# Designing a minibinder for the exposed sheet edge of TrmK

An exposed β-strand offers backbone hydrogen bonds, but water satisfies those too. A binder must also cover the neighboring nonpolar side chains and accommodate the charges around them. That is the problem posed by this site on tRNA (adenine(22)-N(1))-methyltransferase TrmK from Peptostreptococcaceae, where a strand lies between a helical surface and a cluster of acidic residues. All structures and outcomes here are computed, and none has been confirmed by experiment.

Target sequence: LLEANKEVAHSVEKLILQPMQAQEELRRYLLNNGYEILNECLEKEDFRLYEIIEARYTGKNTTVDDEINYEVSQKLIENKDELLEEFIDNKIKKYNNIIEKLGDKNSEAVIFKRNLANEKIEKLKNLI

Starting binder sequence: MSLRERYRRYRREAERGELSPDAEEAARAIAEVLRDAPVPPVTVFVERDPDDGGPSAPAVVVR

The predicted pose of the binder on its target:
Amino acid sequence: LLEANKEVAHSVEKLILQPMQAQEELRRYLLNNGYEILNECLEKEDFRLYEIIEARYTGKNTTVDDEINYEVSQKLIENKDELLEEFIDNKIKKYNNIIEKLGDKNSEAVIFKRNLANEKIEKLKNLI
Amino acid sequence: MSLRERYRRYRREAERGELSPDAEEAARAIAEVLRDAPVPPVTVFVERDPDDGGPSAPAVVVR
Repeated sequence: LLEANKEVAHSVEKLILQPMQAQEELRRYLLNNGYEILNECLEKEDFRLYEIIEARYTGKNTTVDDEINYEVSQKLIENKDELLEEFIDNKIKKYNNIIEKLGDKNSEAVIFKRNLANEKIEKLKNLI
Repeated sequence: MSLRERYRRYRREAERGELSPDAEEAARAIAEVLRDAPVPPVTVFVERDPDDGGPSAPAVVVR
């Protein structure tokens, strides 16, 4: 039964996906499971941004050029999506909130998380 | 048709209950695969090899 479902899934021409959250994990799954991301766009409803992902099964696993592209698709950048700046600004705000919640704690785990968040913010700023 | 236009079309058709049985079966199979994956629920529309005048892709139930 599971194999039959995979055969059906692999036979479709294209998928159009709207994840509600954890889009980075979805992209990792797709690229590690034989799917190519053909295009992406942003949509806005009720003050919320949605990512729309177009994918196709190719049977070949791929990766991204930079880890940040799991969070901000290269397709959105190439398309110069009109909502891209707002999308990136929202992600920067998210990382700034994480840094604020970490406070002035100095454990090794907190230092690592703070450095990672700051690194992500700098990469995000360079995309716009 | 742009990706945005196709998405809006399929979403509208799903709201109207205009999904083809073949496309709905394919979307359900994909949902089963994704449900076992370490990803959150996602709405899925499928596009099959076009027939002349073929039906639109269905929506998959998102949890």

The 63-residue binder pairs its own strand with the target's. Its first helix faces the acidic side, while its second helix and the following loop lie against the target's helices. Each trial mutates the parent sequence, meaning the best design so far.

## The loop after the second helix

The first trial makes P38G, removing a binder proline that only grazes target E25 and Y29. Following this mutation, the binder is predicted to bind much more strongly, and P38G enters the parent sequence. Glycine itself only brushes target E25. Elsewhere, binder D36 gains contact with target L2, and binder Y7 loses target I16. Glycine permits backbone angles that proline forbids, so it may let the flanking segments settle more comfortably.

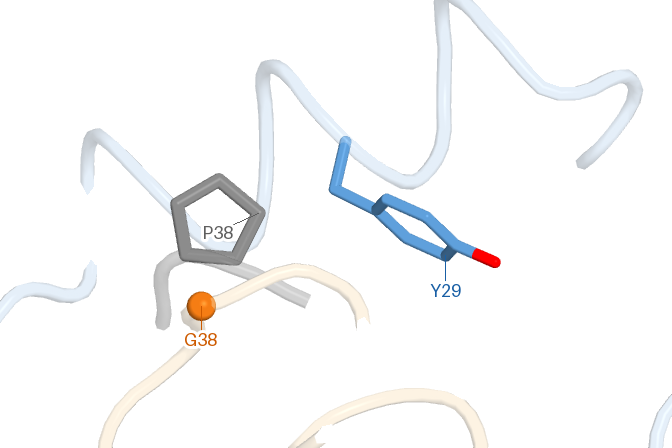
P38G beside target Y29, with the old side chain in gray, the new residue in orange and the target's residues in blue. Each close-up shows one of several predicted models, with close polar atoms joined by dashes; only those that persist from model to model count as bonds in the text.

## The first helix and the target's sheet

Y7I replaces a tyrosine that hydrogen-bonds to target Q18 and rests against target E43, Y50 and I52. The variant is computed to bind more weakly than the parent sequence and is set aside. Isoleucine keeps only the contact with I52, probably because it lacks both the ring's reach and its hydroxyl.

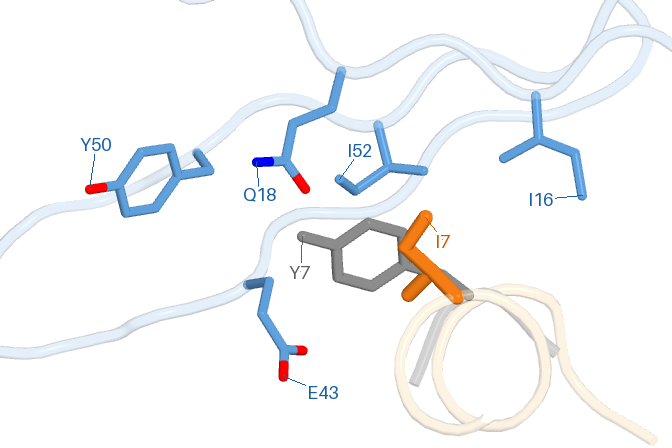
Y7I among target I16, Q18, E43, Y50 and I52.

R6Q removes an arginine that forms a salt bridge with target E54 but also sits near the positive target K14. Against the target, this variant is predicted to perform worse than the parent sequence, so arginine stays. Glutamine hydrogen-bonds to K14, which apparently does not repay the lost salt bridge, even with the repulsion relieved.

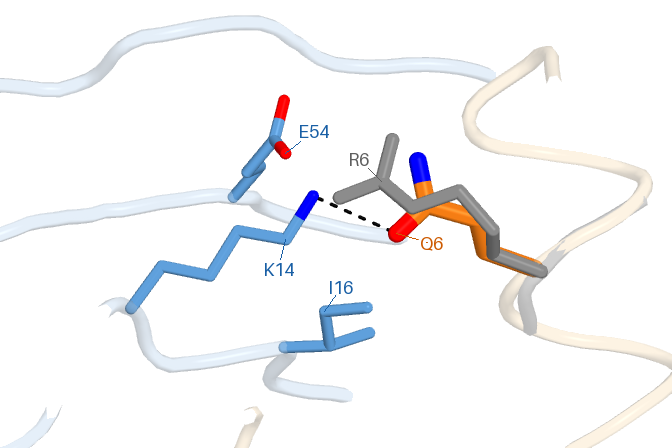
R6Q near target K14, I16 and E54.

L3D changes a leucine nestled among target I16, N39, E40, C41, I52 and E54. The binder carrying it falls far short of the parent sequence in modelled binding and is dropped. Aspartate hydrogen-bonds to N39 and still touches C41, but it loses both isoleucines and brings a negative charge close to E54. Lost nonpolar burial and repulsion probably both contribute.

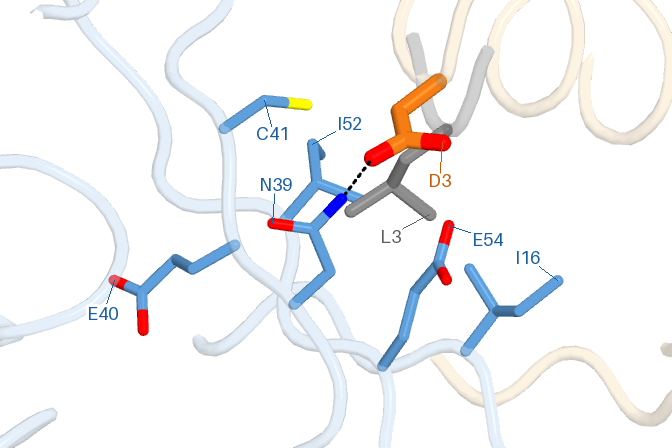
L3D surrounded by target I16, N39, E40, C41, I52 and E54.

R4N replaces an arginine that forms salt bridges with target E43 and D81, touches target C41 and hydrogen-bonds to the backbone of target L42. Following R4N, predicted binding is about as strong as before, and the parent sequence is unchanged. Asparagine keeps the C41 contact and the backbone bond, and it hydrogen-bonds to E43. The charge therefore seems dispensable when a neutral donor can make these contacts.

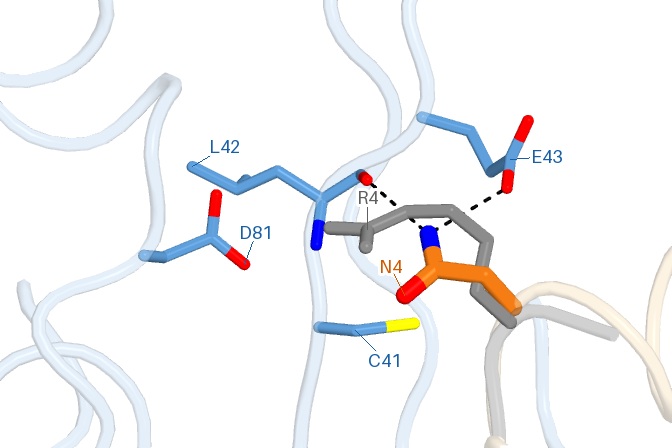
R4N beside target C41, L42, E43 and D81.

## The paired strand and its flanks

L3Y/P40E/E47D alters the enclosed leucine, a loop proline lying against target Q21 and A22, and a strand glutamate whose backbone pairs with target E13 and K14. The variant is predicted to perform far worse than the parent sequence and is discarded. Tyrosine hydrogen-bonds to the backbone of target E40 and C41 but loses target I16 and I52. Binder E40 only skims the proline's former partners, and binder D47 loses the backbone bond to E13. No single mutation can be blamed, although the lost isoleucine contacts echo L3D.

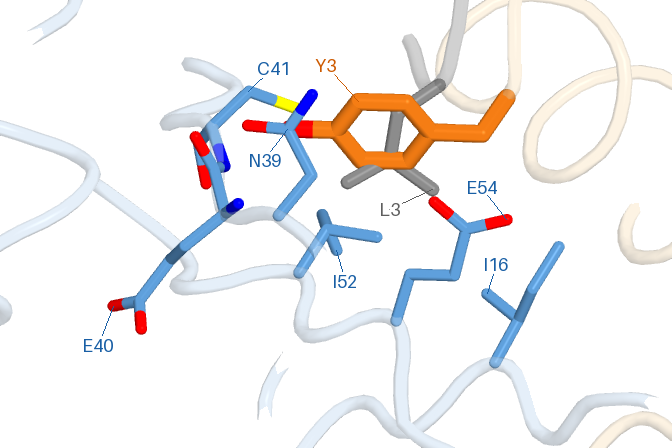
L3Y among target I16, N39, E40, C41, I52 and E54.

A26S/A37M/F45L changes two alanines in the second helix and a phenylalanine in the strand. Binder A26 lightly touches target V8, A37 meets target Y29, and F45 engages target I16 through both backbone and side chain. This binder greatly underperforms the parent sequence in predicted binding and is not kept. The contacts persist, with serine also grazing target V12, so they neither explain the loss nor single out a mutation.

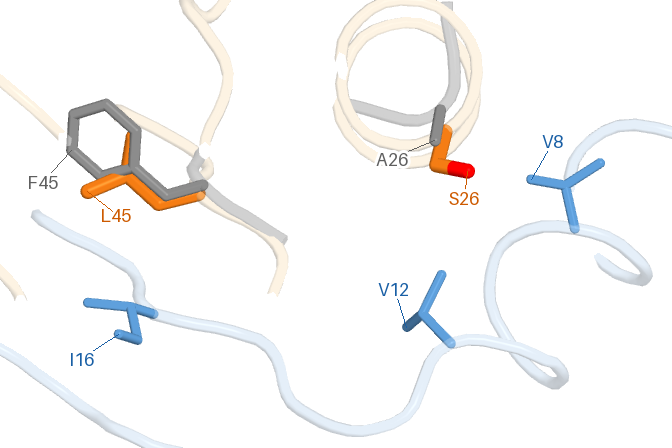
F45L and A26S with target V8, V12 and I16.

V46Y enlarges a strand valine that rests against target V12. Following V46Y, the binder is expected to bind more weakly, so valine remains. Tyrosine still touches V12, but binder I30 no longer does, suggesting that the ring crowds the second helix.

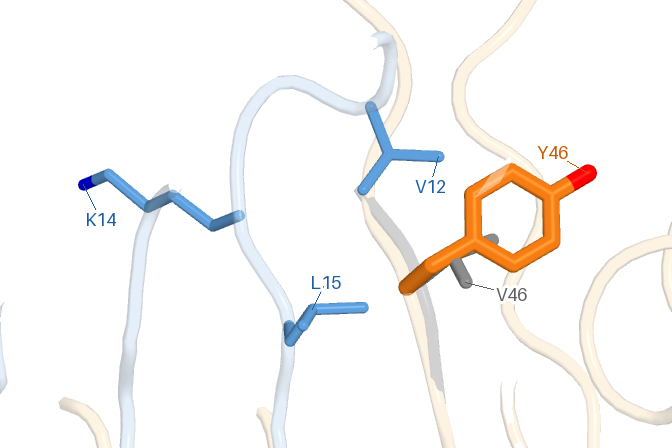
V46Y near target V12, K14 and L15.

F45I changes only the phenylalanine paired with target I16. The variant is computed to bind more weakly than the parent sequence and is set aside. Isoleucine preserves both interactions with I16, but binder E47 loses its backbone bond to target E13, and binder D49 approaches that same acidic residue. Binder P40 also loses target Q21. The aromatic ring may help position the strand in a way that smaller aliphatic side chains cannot, which would also fit the trial containing F45L.

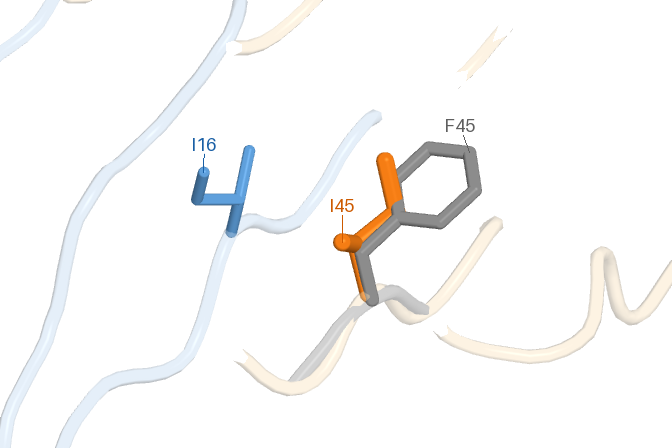
F45I against target I16.

## The target's helical surface

V39I adds a carbon to a loop valine that touches target L26 and Y29. Against the target, the variant is predicted to perform better than the parent sequence, and V39I is carried forward with P38G. Isoleucine keeps L26 and meets target E25 in place of Y29. The longer nonpolar side chain may fill the space along this helix more snugly.

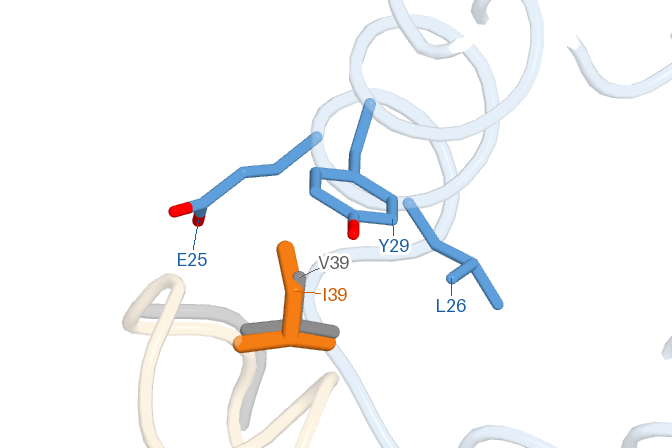
V39I beside target E25, L26 and Y29.

L34Q puts an amide in place of a second-helix leucine that also contacts target L26 and Y29. The binder carrying it falls far below the parent sequence in modelled binding and is dropped. Glutamine retains Y29 but loses L26. A polar group is probably costly to bury here, and a new hydrogen bond between binder E32 and target N5 does not appear to compensate.

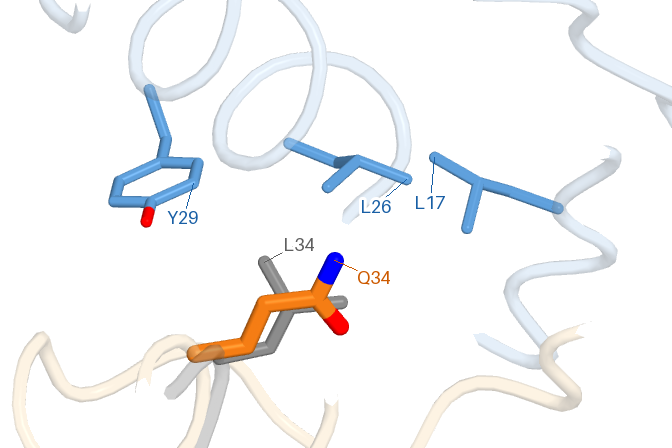
L34Q near target L17, L26 and Y29.

R8K/Y10M/L34F changes that leucine again, along with binder R8, which forms a salt bridge with target E43, and binder Y10, which touches target I16. Following these mutations, predicted binding is weaker, and none is kept. Lysine preserves the salt bridge, methionine still meets I16, and phenylalanine adds target L17 and L30 to the leucine's partners. However, binder V42 loses target Q18, and binder E47 loses its backbone bond to target E13. Extra bulk at position 34 may shift the strand, though this trial cannot separate the mutations.

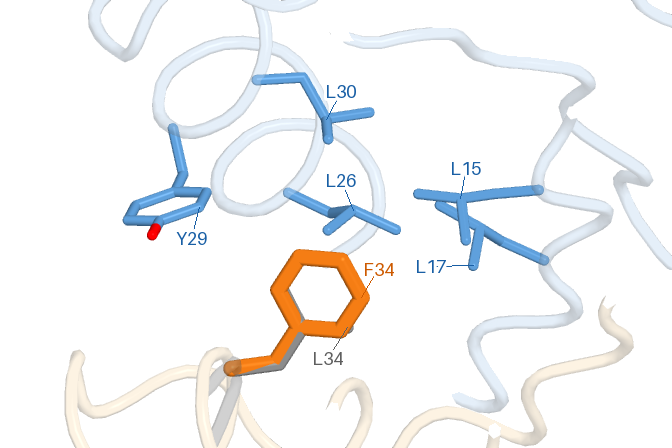
L34F among target L15, L17, L26, Y29 and L30.

## The acidic rim and outlying positions

D52S removes a charge from a binder loop position with no lasting target contact. The variant is computed to bind about as strongly as the parent sequence and is not adopted. Serine finds no steady partner either, consistent with a position outside the interface.

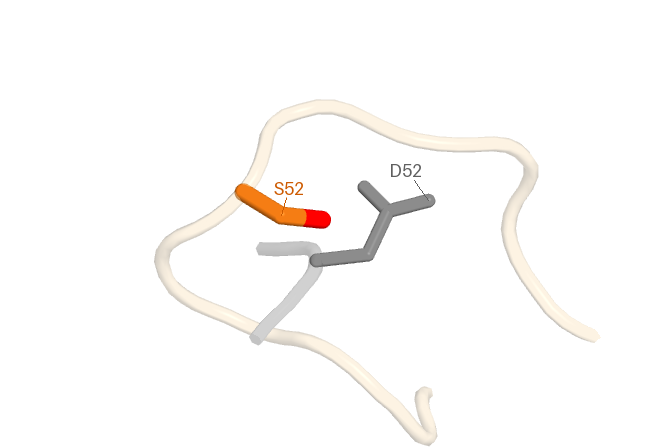
D52S, with no target residue close enough to be drawn.

R4K returns to the arginine that bridges target E43 and D81 and hydrogen-bonds to the backbone of target L42. The variant is predicted to perform on par with the parent sequence, which keeps its arginine. Lysine retains the backbone bond, touches target C41 and E43, and forms its salt bridge with target E82 instead. As with R4N, the particular salt bridges seem to matter little while the other contacts survive.

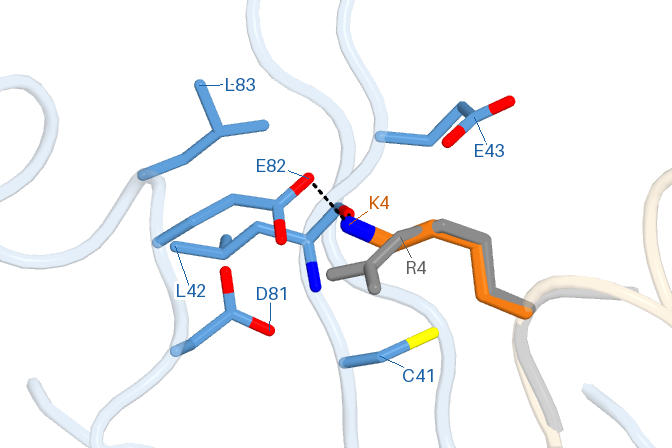
R4K beside target C41, L42, E43, D81, E82 and L83.

E13L/S56A/V60R changes a first-helix glutamate and two residues in the binder's tail, none in steady contact with the target. This binder outperforms the parent sequence in predicted binding, and all three mutations are carried forward. The new residues make no lasting target contacts either, so direct interactions do not explain the gain. An effect on the binder's fold is possible, as is a benefit from more positive net charge near an acidic surface, but no individual mutation can be credited.

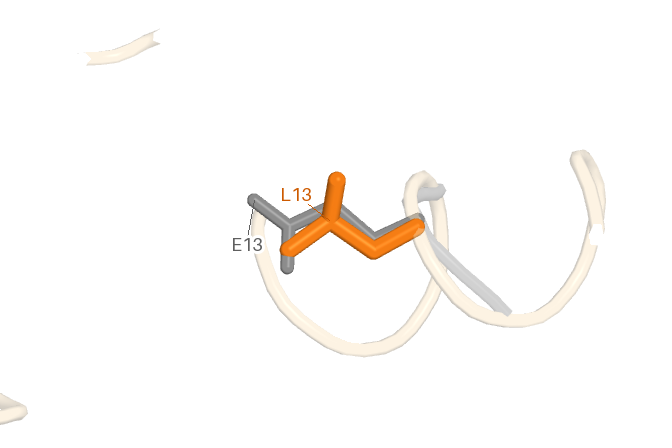
Binder mutation E13L, with no target residue near enough to be drawn.

R4H/R11V/L34Y replaces the arginine at target E43 and D81, another arginine that bridges target E45, and the leucine against target L26 and Y29. Following these mutations, the binder is expected to bind more weakly, and the parent sequence stands. Histidine hydrogen-bonds to E43 but loses the bond to the target L42 backbone that asparagine and lysine preserve. Valine has no steady partner. Tyrosine trades L26 for target L17 and L30, while binder V42 again loses target Q18. Any of these changes could contribute.

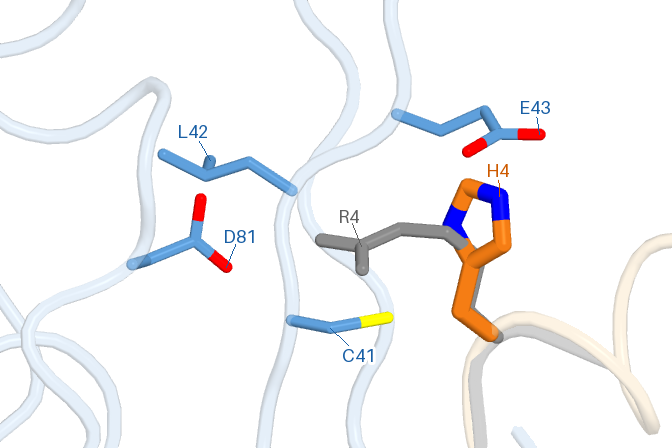
R4H near target C41, L42, E43 and D81.

## The whole interface

The best design overall is P38G/V39I/E13L/S56A/V60R, which is predicted to bind far better than the starting binder and has a confidently modelled interface.

Final binder sequence: MSLRERYRRYRRLAERGELSPDAEEAARAIAEVLRDAGIPPVTVFVERDPDDGGPAAPARVVR

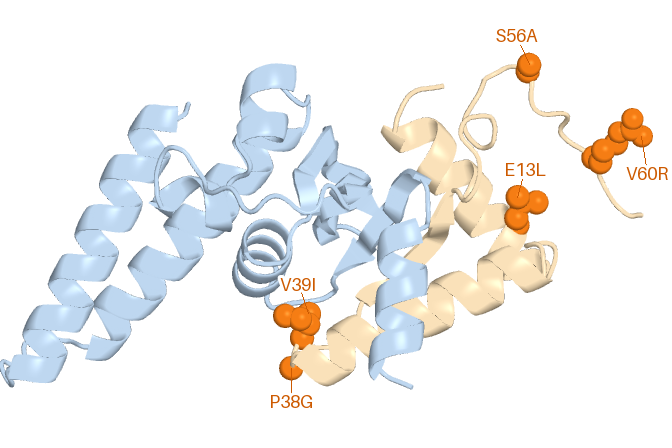
The whole final complex, with the target in pale blue, the binder in pale orange and the side chains that differ from the start as orange spheres.

The predictions favor a binder strand whose backbone at T43, F45 and E47 pairs with target Q18, I16, K14 and E13. Along that strand, they prefer aromatic phenylalanine at binder position 45 and compact valine at 46.

In the binder's first helix, they favor leucine at 3 to cover target I16 and I52, arginine at 6 to pair with target E54, and tyrosine at 7 to reach target Q18. Position 4 accepts arginine, lysine or asparagine, all of which hydrogen-bond to the backbone of target L42. Binder R8 and R11 complement target E43 and E45, though neither is tested alone.

Against the target's helices, the preferred binder residues are leucine at 34, flexible glycine at 38 and isoleucine at 39. The outlying L13, A56 and R60 are supported only as a set.

The predictions argue against an acid at binder position 3, a polar amide at 34, smaller aliphatic replacements for the rings at 7 and 45, and a bulky ring at 46. Aromatics at 3 and 34 also look unfavorable, although they appear only alongside other mutations. Across these models, a new hydrogen bond is poor compensation for lost nonpolar packing.